The starting design is a nanobody that rests against a largely helical face of acylphosphatase from Propionibacterium sp. oral taxon 192, using CDR2, CDR3 and part of its framework.

Target sequence: MGEVRGVRVLVGGRVQGVGFRWSTLHRAEALGLTGWVRNLPDGHVEVLAHGEAAVIDAFVEWLREGPRWAQVRELRVYAVPHDPGLIGFTVR

Starting nanobody: QVQLVESGGGLVQPGGSLRLSCVDSRSNISNSNPNWYRQAPGKERELVAALTVSGRTRYADSVKGRFTISRDNAKNTVYLQMRDLKPEDTAVYYCNLIDMPTLRRGPWGQGTQVTVSS

Computed backbone of the complex, before any changes:
């Protein structure tokens, strides 16, 4: 439909142990995005997502809020090349 | 029954201006990310402009500096201001809303035709 965009997002704050990864999976599947989400050892959540640019914009807006029990204090967004080898969206 | 209506298209000479409007009587645009798309004959539909609830914008390179997406929450209306129109801008223009509370794309309207010709 439109331009495909890839992003890597680092989410900081009270974001691990609060269902963030599973909430992210649910949202990404609803939007038809490909990629993955994982916890990092330093306490961040890392998200890689690919899809139509307008859909990615909406997804990033959702990440700024996070799920109900999360406290997102930092969000860093990096452009990444499209990876056509990614199928679906997973929790890692 | 279509609930999203685009309007404001027409025939205009190169260099001219048009303002497109988009109204969805069954949704609250203040909680949505509005997008404008266009589809020229024989081409795929392409994103032209996007606006988030936080006010961030995105434009196709081909329209950057000439088109402006905006919203008027009081009128529940989304706009696309098009300036310095070129023949390449000839297309049917569609508005679409991503509802942020549900993360669902809303319905497509019939679009509004923009024709740029001398």

Numbering is sequential along each chain, and residues belong to the nanobody unless assigned to the target. In CDR2, Thr52 and Ser54 hydrogen-bond to target Glu61, and Arg58 forms a salt bridge with target Asp57. In CDR3, Ile98, Met100 and Leu103 gather around target Ala58, while Arg105 joins framework Tyr37 in holding target Glu52. All complexes are modelled, and every outcome is predicted from them rather than measured.

The first variant has isoleucine in place of Asn33, alanine in place of Ser54 and leucine in place of Ile98, and ranks far worse than the start. It has no reliable pose. Alanine lacks the hydroxyl that serine offers target Glu61, a plausible cost, though the three replacements cannot be separated.

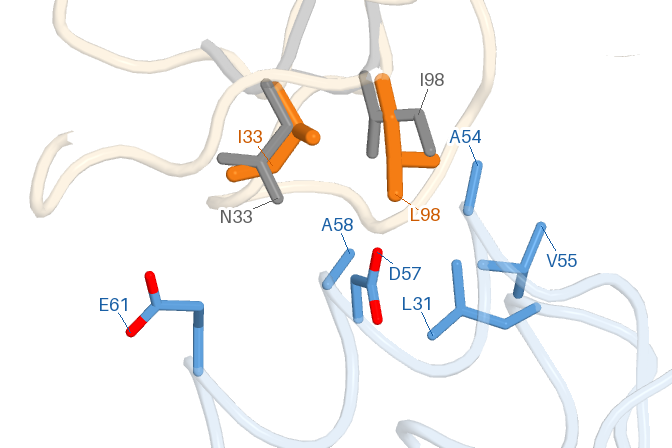
Leu98 and Ile33, overlaid on the earlier pose near target Val55, Ala58 and Glu61, with old side chains gray, new ones orange and target residues blue. Dashes in these pictures mark polar contacts in a single prediction; some don't hold up in repeat predictions, and the text doesn't count them.

Asparagine in place of Pro101 is predicted to be tolerated, ranking about level with the start. Neither residue makes steady contact with the target from this CDR3 position, and proline stays.

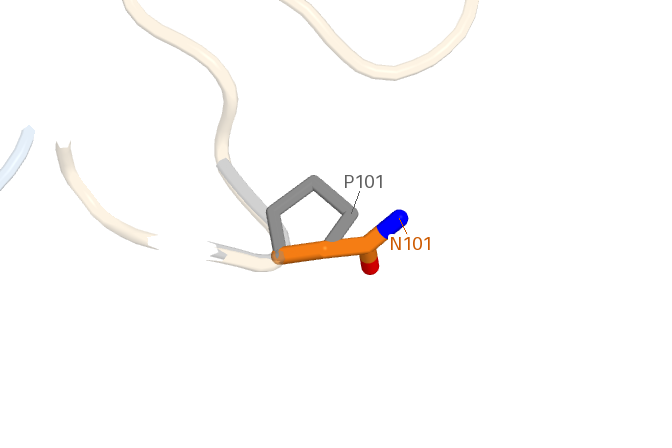
Asparagine in place of Pro101, with no target residue near enough to draw.

With lysine in place of Ile98, the nanobody is far less likely to bind, by the model. Isoleucine lies against target Val55 and Ala58, whereas the variant cannot be placed with confidence. Burying a charge on this nonpolar patch is probably costly.

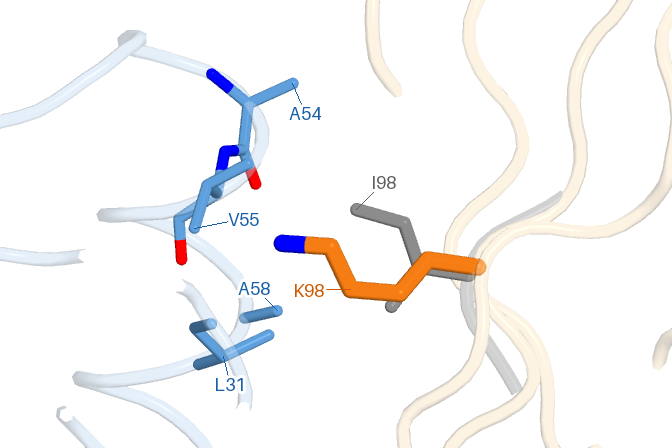
Lys98, overlaid on the earlier pose near target Val55 and Ala58.

Isoleucine in place of Ala50, threonine in place of Ser54 and tyrosine in place of Leu103 together rank far worse. All add bulk, notably where Leu103 meets target Arg27, Leu31, Ala58 and Trp62, so crowding may explain why no dependable complex emerges.

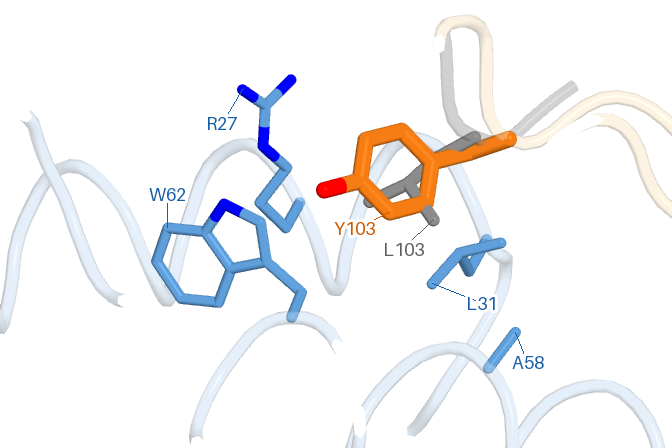
Tyrosine in place of Leu103, with target Arg27, Leu31, Ala58 and Trp62.

Serine in place of Arg58 ranks worse. Arginine pairs with target Asp57 and lies against target Ala53 and Arg5, despite the latter's like charge. The short, neutral serine only grazes that aspartate, suggesting that arginine's reach and salt bridge outweigh any repulsion.

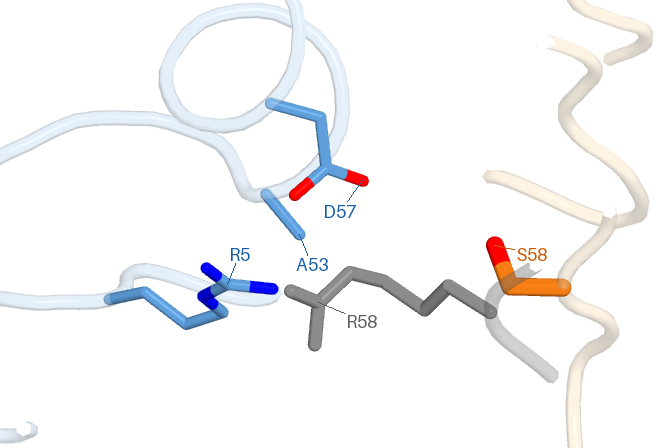
Serine in place of Arg58, with target Arg5, Ala53 and Asp57.

A variant with leucine in place of Ala50 and tyrosine in place of Arg56 is predicted to be highly damaging. Its pose is uncertain. Removing a positive charge near target Arg64 might seem helpful, but either the aromatic ring or a larger residue beside target Ala54 may fit poorly.

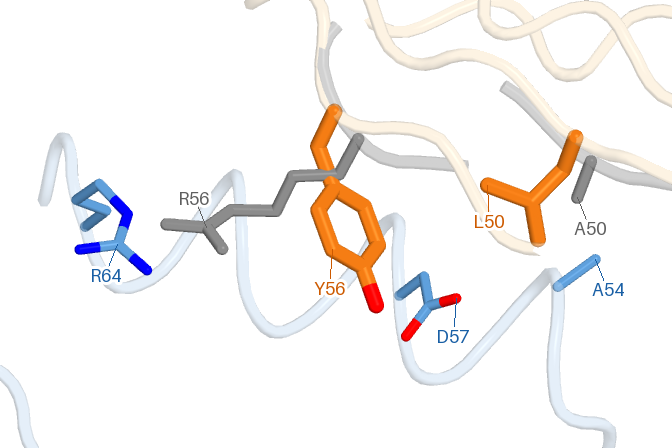
The Leu50 and Tyr56 replacements, with target Ala54, Asp57 and Arg64.

Glutamine in place of Ser54, combined with valine in place of Arg58, ranks far worse. The model finds no convincing arrangement, perhaps because CDR2's links to target Glu61 and Asp57 are disturbed at once.

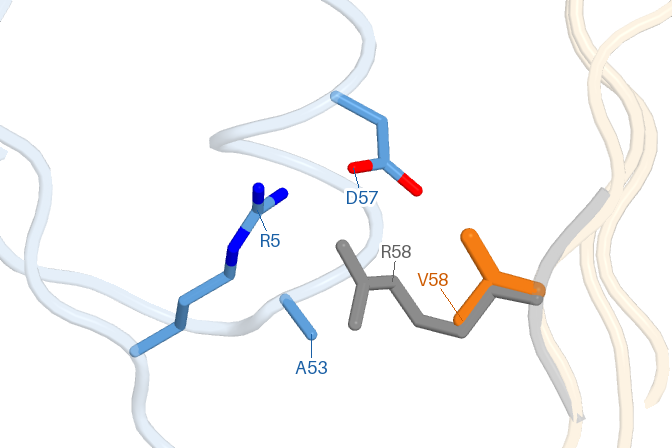
Val58, overlaid on the earlier pose near target Arg5, Ala53 and Asp57.

Lysine in place of Ala50 and phenylalanine in place of Arg105 make binding much less likely, by the model. Phenylalanine cannot keep the salt bridge to target Glu52, and lysine brings a long, charged chain near target Ala54. Either could account for the unresolved pose.

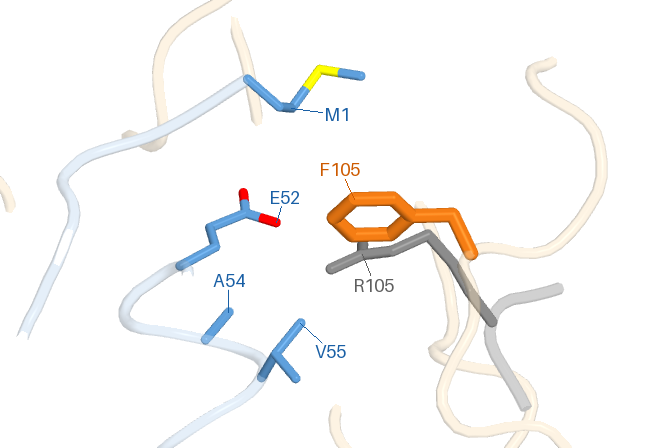
Phe105, overlaid on the earlier pose near target Met1 and Glu52.

With phenylalanine in place of both Asn33 and Met100, and asparagine in place of Pro101, the design ranks about the same. Phe33 in CDR1 covers target Ala58 and Glu61, which Met100 previously touched, while Phe100 reaches target Trp62 and Glu65. Asn101 gains a backbone hydrogen bond to target Arg27. Losses elsewhere, including Ile98's contact with target Val55, may offset these gains, and the start remains the running best.

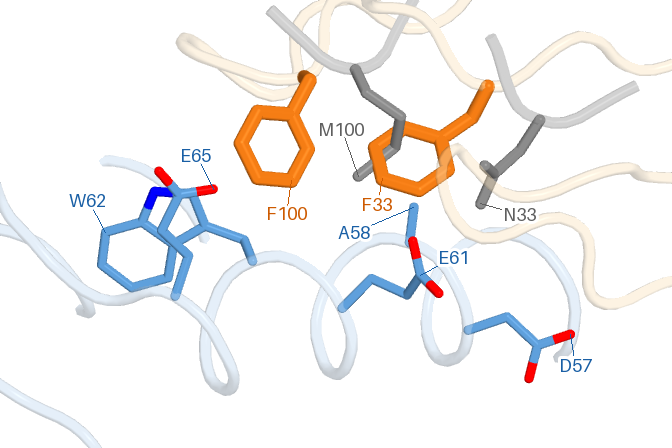
The Phe100 and Phe33 replacements, with target Ala58, Glu61, Trp62 and Glu65.

Valine in place of Asn33 with aspartate in place of Asn35 ranks far worse. Both CDR1 asparagines only brush the target, so their contacts do not explain the loss of a credible pose. An added negative charge may be unwelcome facing an acidic helix.

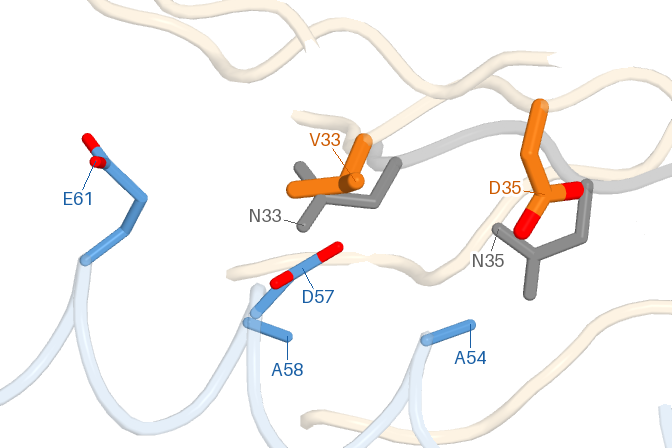
The Val33 and Asp35 replacements, with target Ala54, Asp57, Ala58 and Glu61.

Alanine in place of Leu103 is predicted to be advantageous. It keeps contact with target Arg27 and Leu31 but gives up target Ala58 and Trp62. Backbone hydrogen bonds appear between Val53 and target Glu61 and between Met100 and target Arg27, suggesting that the smaller side chain lets the loops settle closer. This variant becomes the running best.

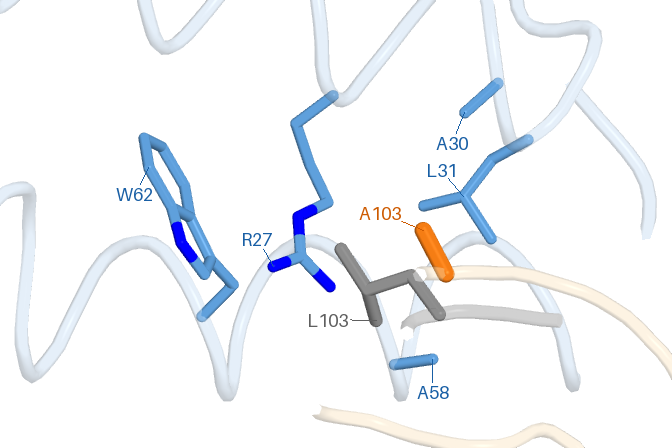
Alanine in place of Leu103, with target Arg27, Leu31, Ala58 and Trp62.

On that background, tyrosine in place of Asn33, arginine in place of Thr52 and lysine in place of Val53 rank far worse. Positive charges might appear to suit target Glu61, but Thr52 and the Val53 backbone already hydrogen-bond to it. The larger residues may disrupt this close fit, though there is no trustworthy pose to show how.

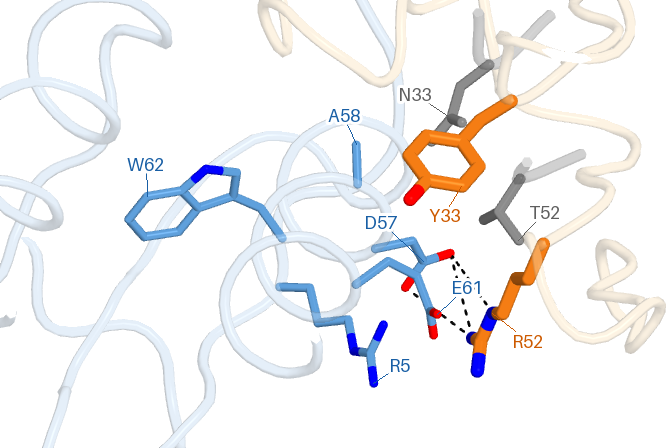
The Arg52 and Tyr33 replacements, with target Asp57, Ala58 and Glu61.

Asparagine in place of Ser32, glutamine in place of Asn33 and tryptophan in place of Met100 together rank better. Where Asn33 only skimmed the surface, the longer Gln33 rests on target Ala58 and hydrogen-bonds to the backbone of target Ala54 and Ala58. Trp100 trades methionine's packing for contact with target Trp62 and keeps the backbone bond to target Arg27. Position 32 still has no steady contact, and Val53 loses its hydrogen bond. The gain plausibly comes from position 33, 100 or both, and all three replacements are carried forward.

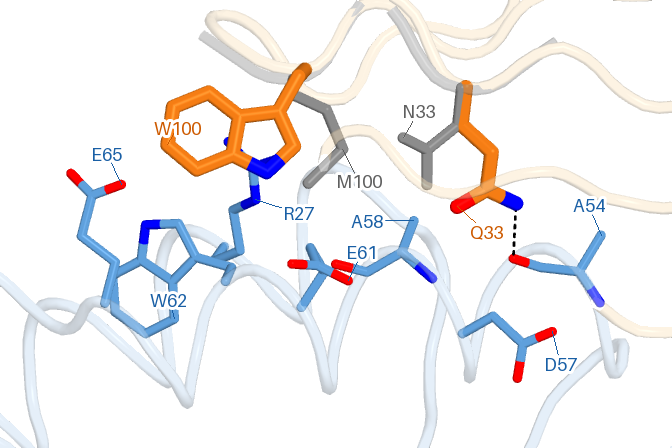
The Trp100 and Gln33 replacements, with target Arg27, Ala54, Ala58 and Trp62.

Lysine in place of Arg58 is predicted to be highly damaging. Although it keeps the charge and still touches target Asp57, lysine loses the salt bridge and the contact with target Ala53. The site seems to need the length and geometry of arginine's guanidinium group, and new contacts from Asn35 and Ile98 to target Ala54 do not compensate.

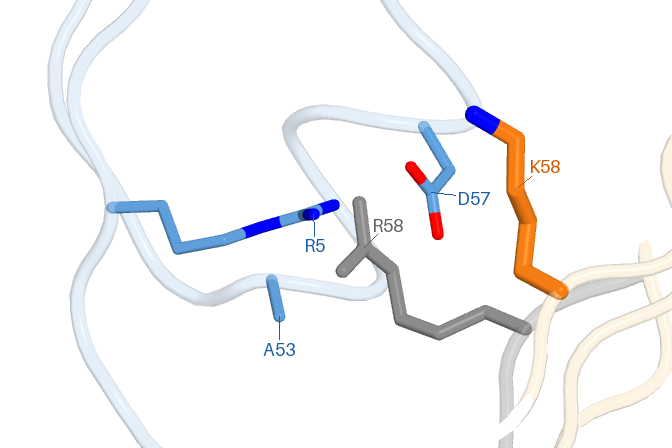
Lysine in place of Arg58, with target Arg5, Ala53 and Asp57.

A variant carrying asparagine in place of Gln33, lysine in place of Arg56 and tyrosine in place of Arg58 ranks far worse. Its placement is unreliable. Tyrosine cannot form the salt bridge to target Asp57, and the shorter amide at position 33 probably falls short of the target backbone.

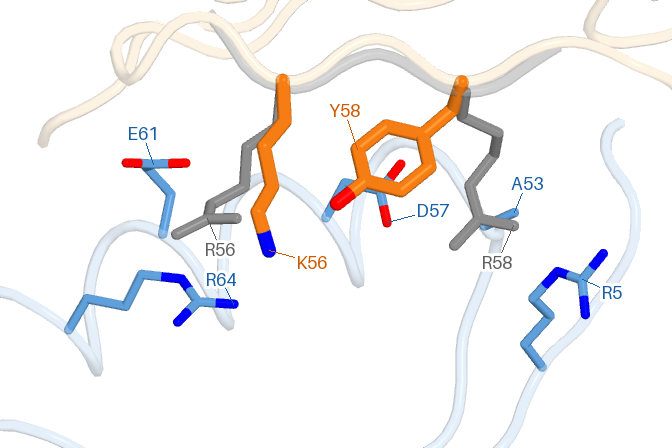
Tyr58 and Lys56, overlaid on the earlier pose near target Asp57, Glu61 and Arg64.

With phenylalanine in place of Trp100 and asparagine in place of Pro101, the nanobody is more likely to bind, by the model. The smaller ring keeps contact with target Trp62 and adds target Glu61 and Glu65. Positions 100 and 101 now both make backbone hydrogen bonds to target Arg27, perhaps because removing proline frees the loop. The same pair brought no net gain alongside Phe33 and Leu103, so its value appears to depend on context. Both replacements enter the running best.

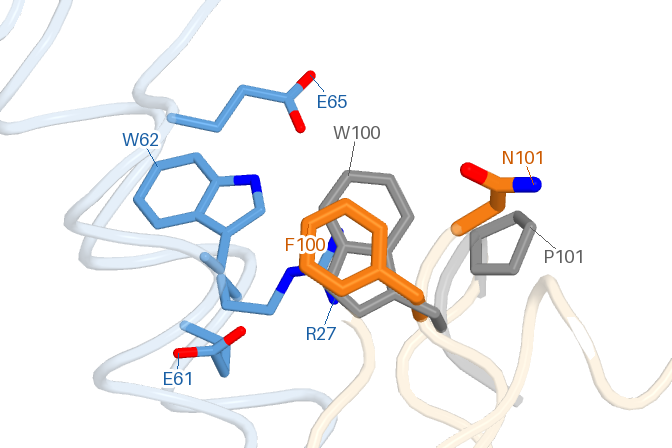
The Phe100 and Asn101 replacements, with target Arg27, Glu61, Trp62 and Glu65.

Valine in place of Gln33, aspartate in place of Asn101 and leucine in place of Ala103 rank far worse as a set. No well-defined complex results. Valine cannot make glutamine's side-chain hydrogen bonds, and leucine restores bulk whose removal helped. These costs may outweigh any attraction between aspartate and target Arg27.

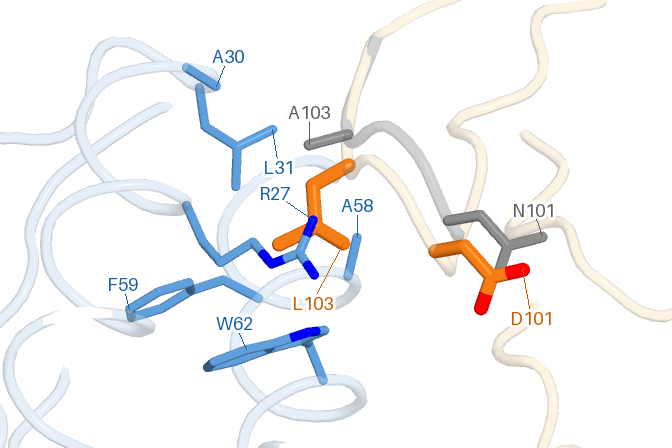
The Leu103 and Asp101 replacements, with target Arg27, Leu31 and Trp62.

Histidine in place of Arg58 ranks worse than the running best. It hydrogen-bonds to target Arg5 and touches target Asp57, but this shorter, mostly neutral side chain makes no salt bridge, which is probably the decisive loss.

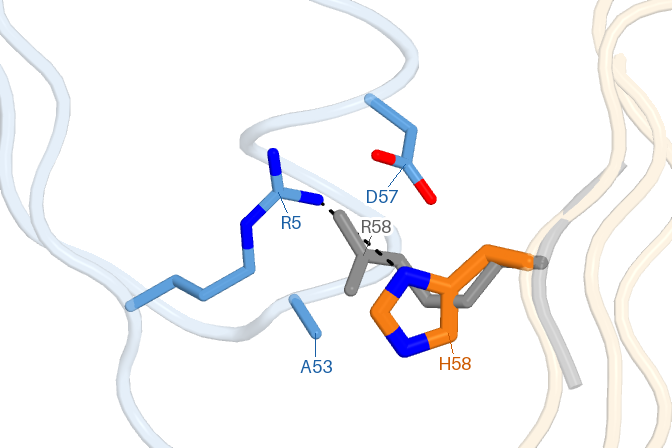
Histidine in place of Arg58, with target Arg5, Ala53 and Asp57.

The best design overall carries Asn32, Gln33, Phe100, Asn101 and Ala103. It ranks far better than the start, and its interface is predicted with confidence.

Final nanobody: QVQLVESGGGLVQPGGSLRLSCVDSRSNISNNQPNWYRQAPGKERELVAALTVSGRTRYADSVKGRFTISRDNAKNTVYLQMRDLKPEDTAVYYCNLIDFNTARRGPWGQGTQVTVSS

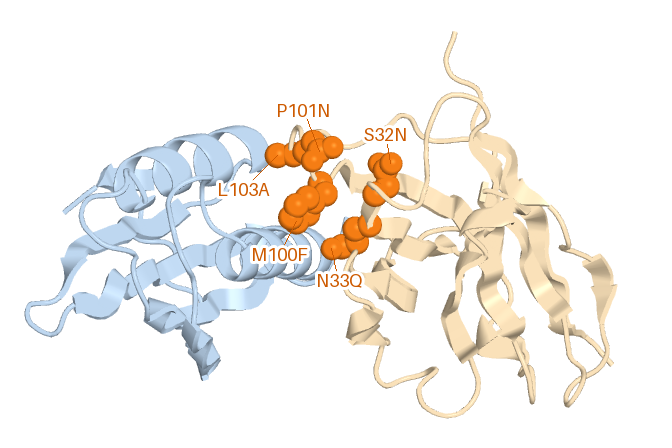
The final complex, with the target pale blue, the nanobody pale orange and side chains that differ from the start as orange spheres.

The predictions favor a binder that meets the target's acidic residues with well-placed polar partners: Arg58 for target Asp57, the small hydroxyl-bearing Thr52 and Ser54 for target Glu61, and Tyr37 and Arg105 for target Glu52. Arg56 also pairs with target Glu61 in the final complex. The nonpolar patch at target Val55 and Ala58 suits a hydrophobic residue such as Ile98, and alanine is preferred to leucine at position 103. In combination, the model also favors glutamine at 33 to reach the target's helix backbone, phenylalanine at 100 against target Trp62, and asparagine at 101 beside target Arg27.

The clearest things to avoid are lysine at position 98 and the loss of Arg58, for which serine, lysine and histidine all rank lower. Larger residues at position 50 and replacements of Ser54 also appear unfavorable, although that evidence comes only from variants with several changes.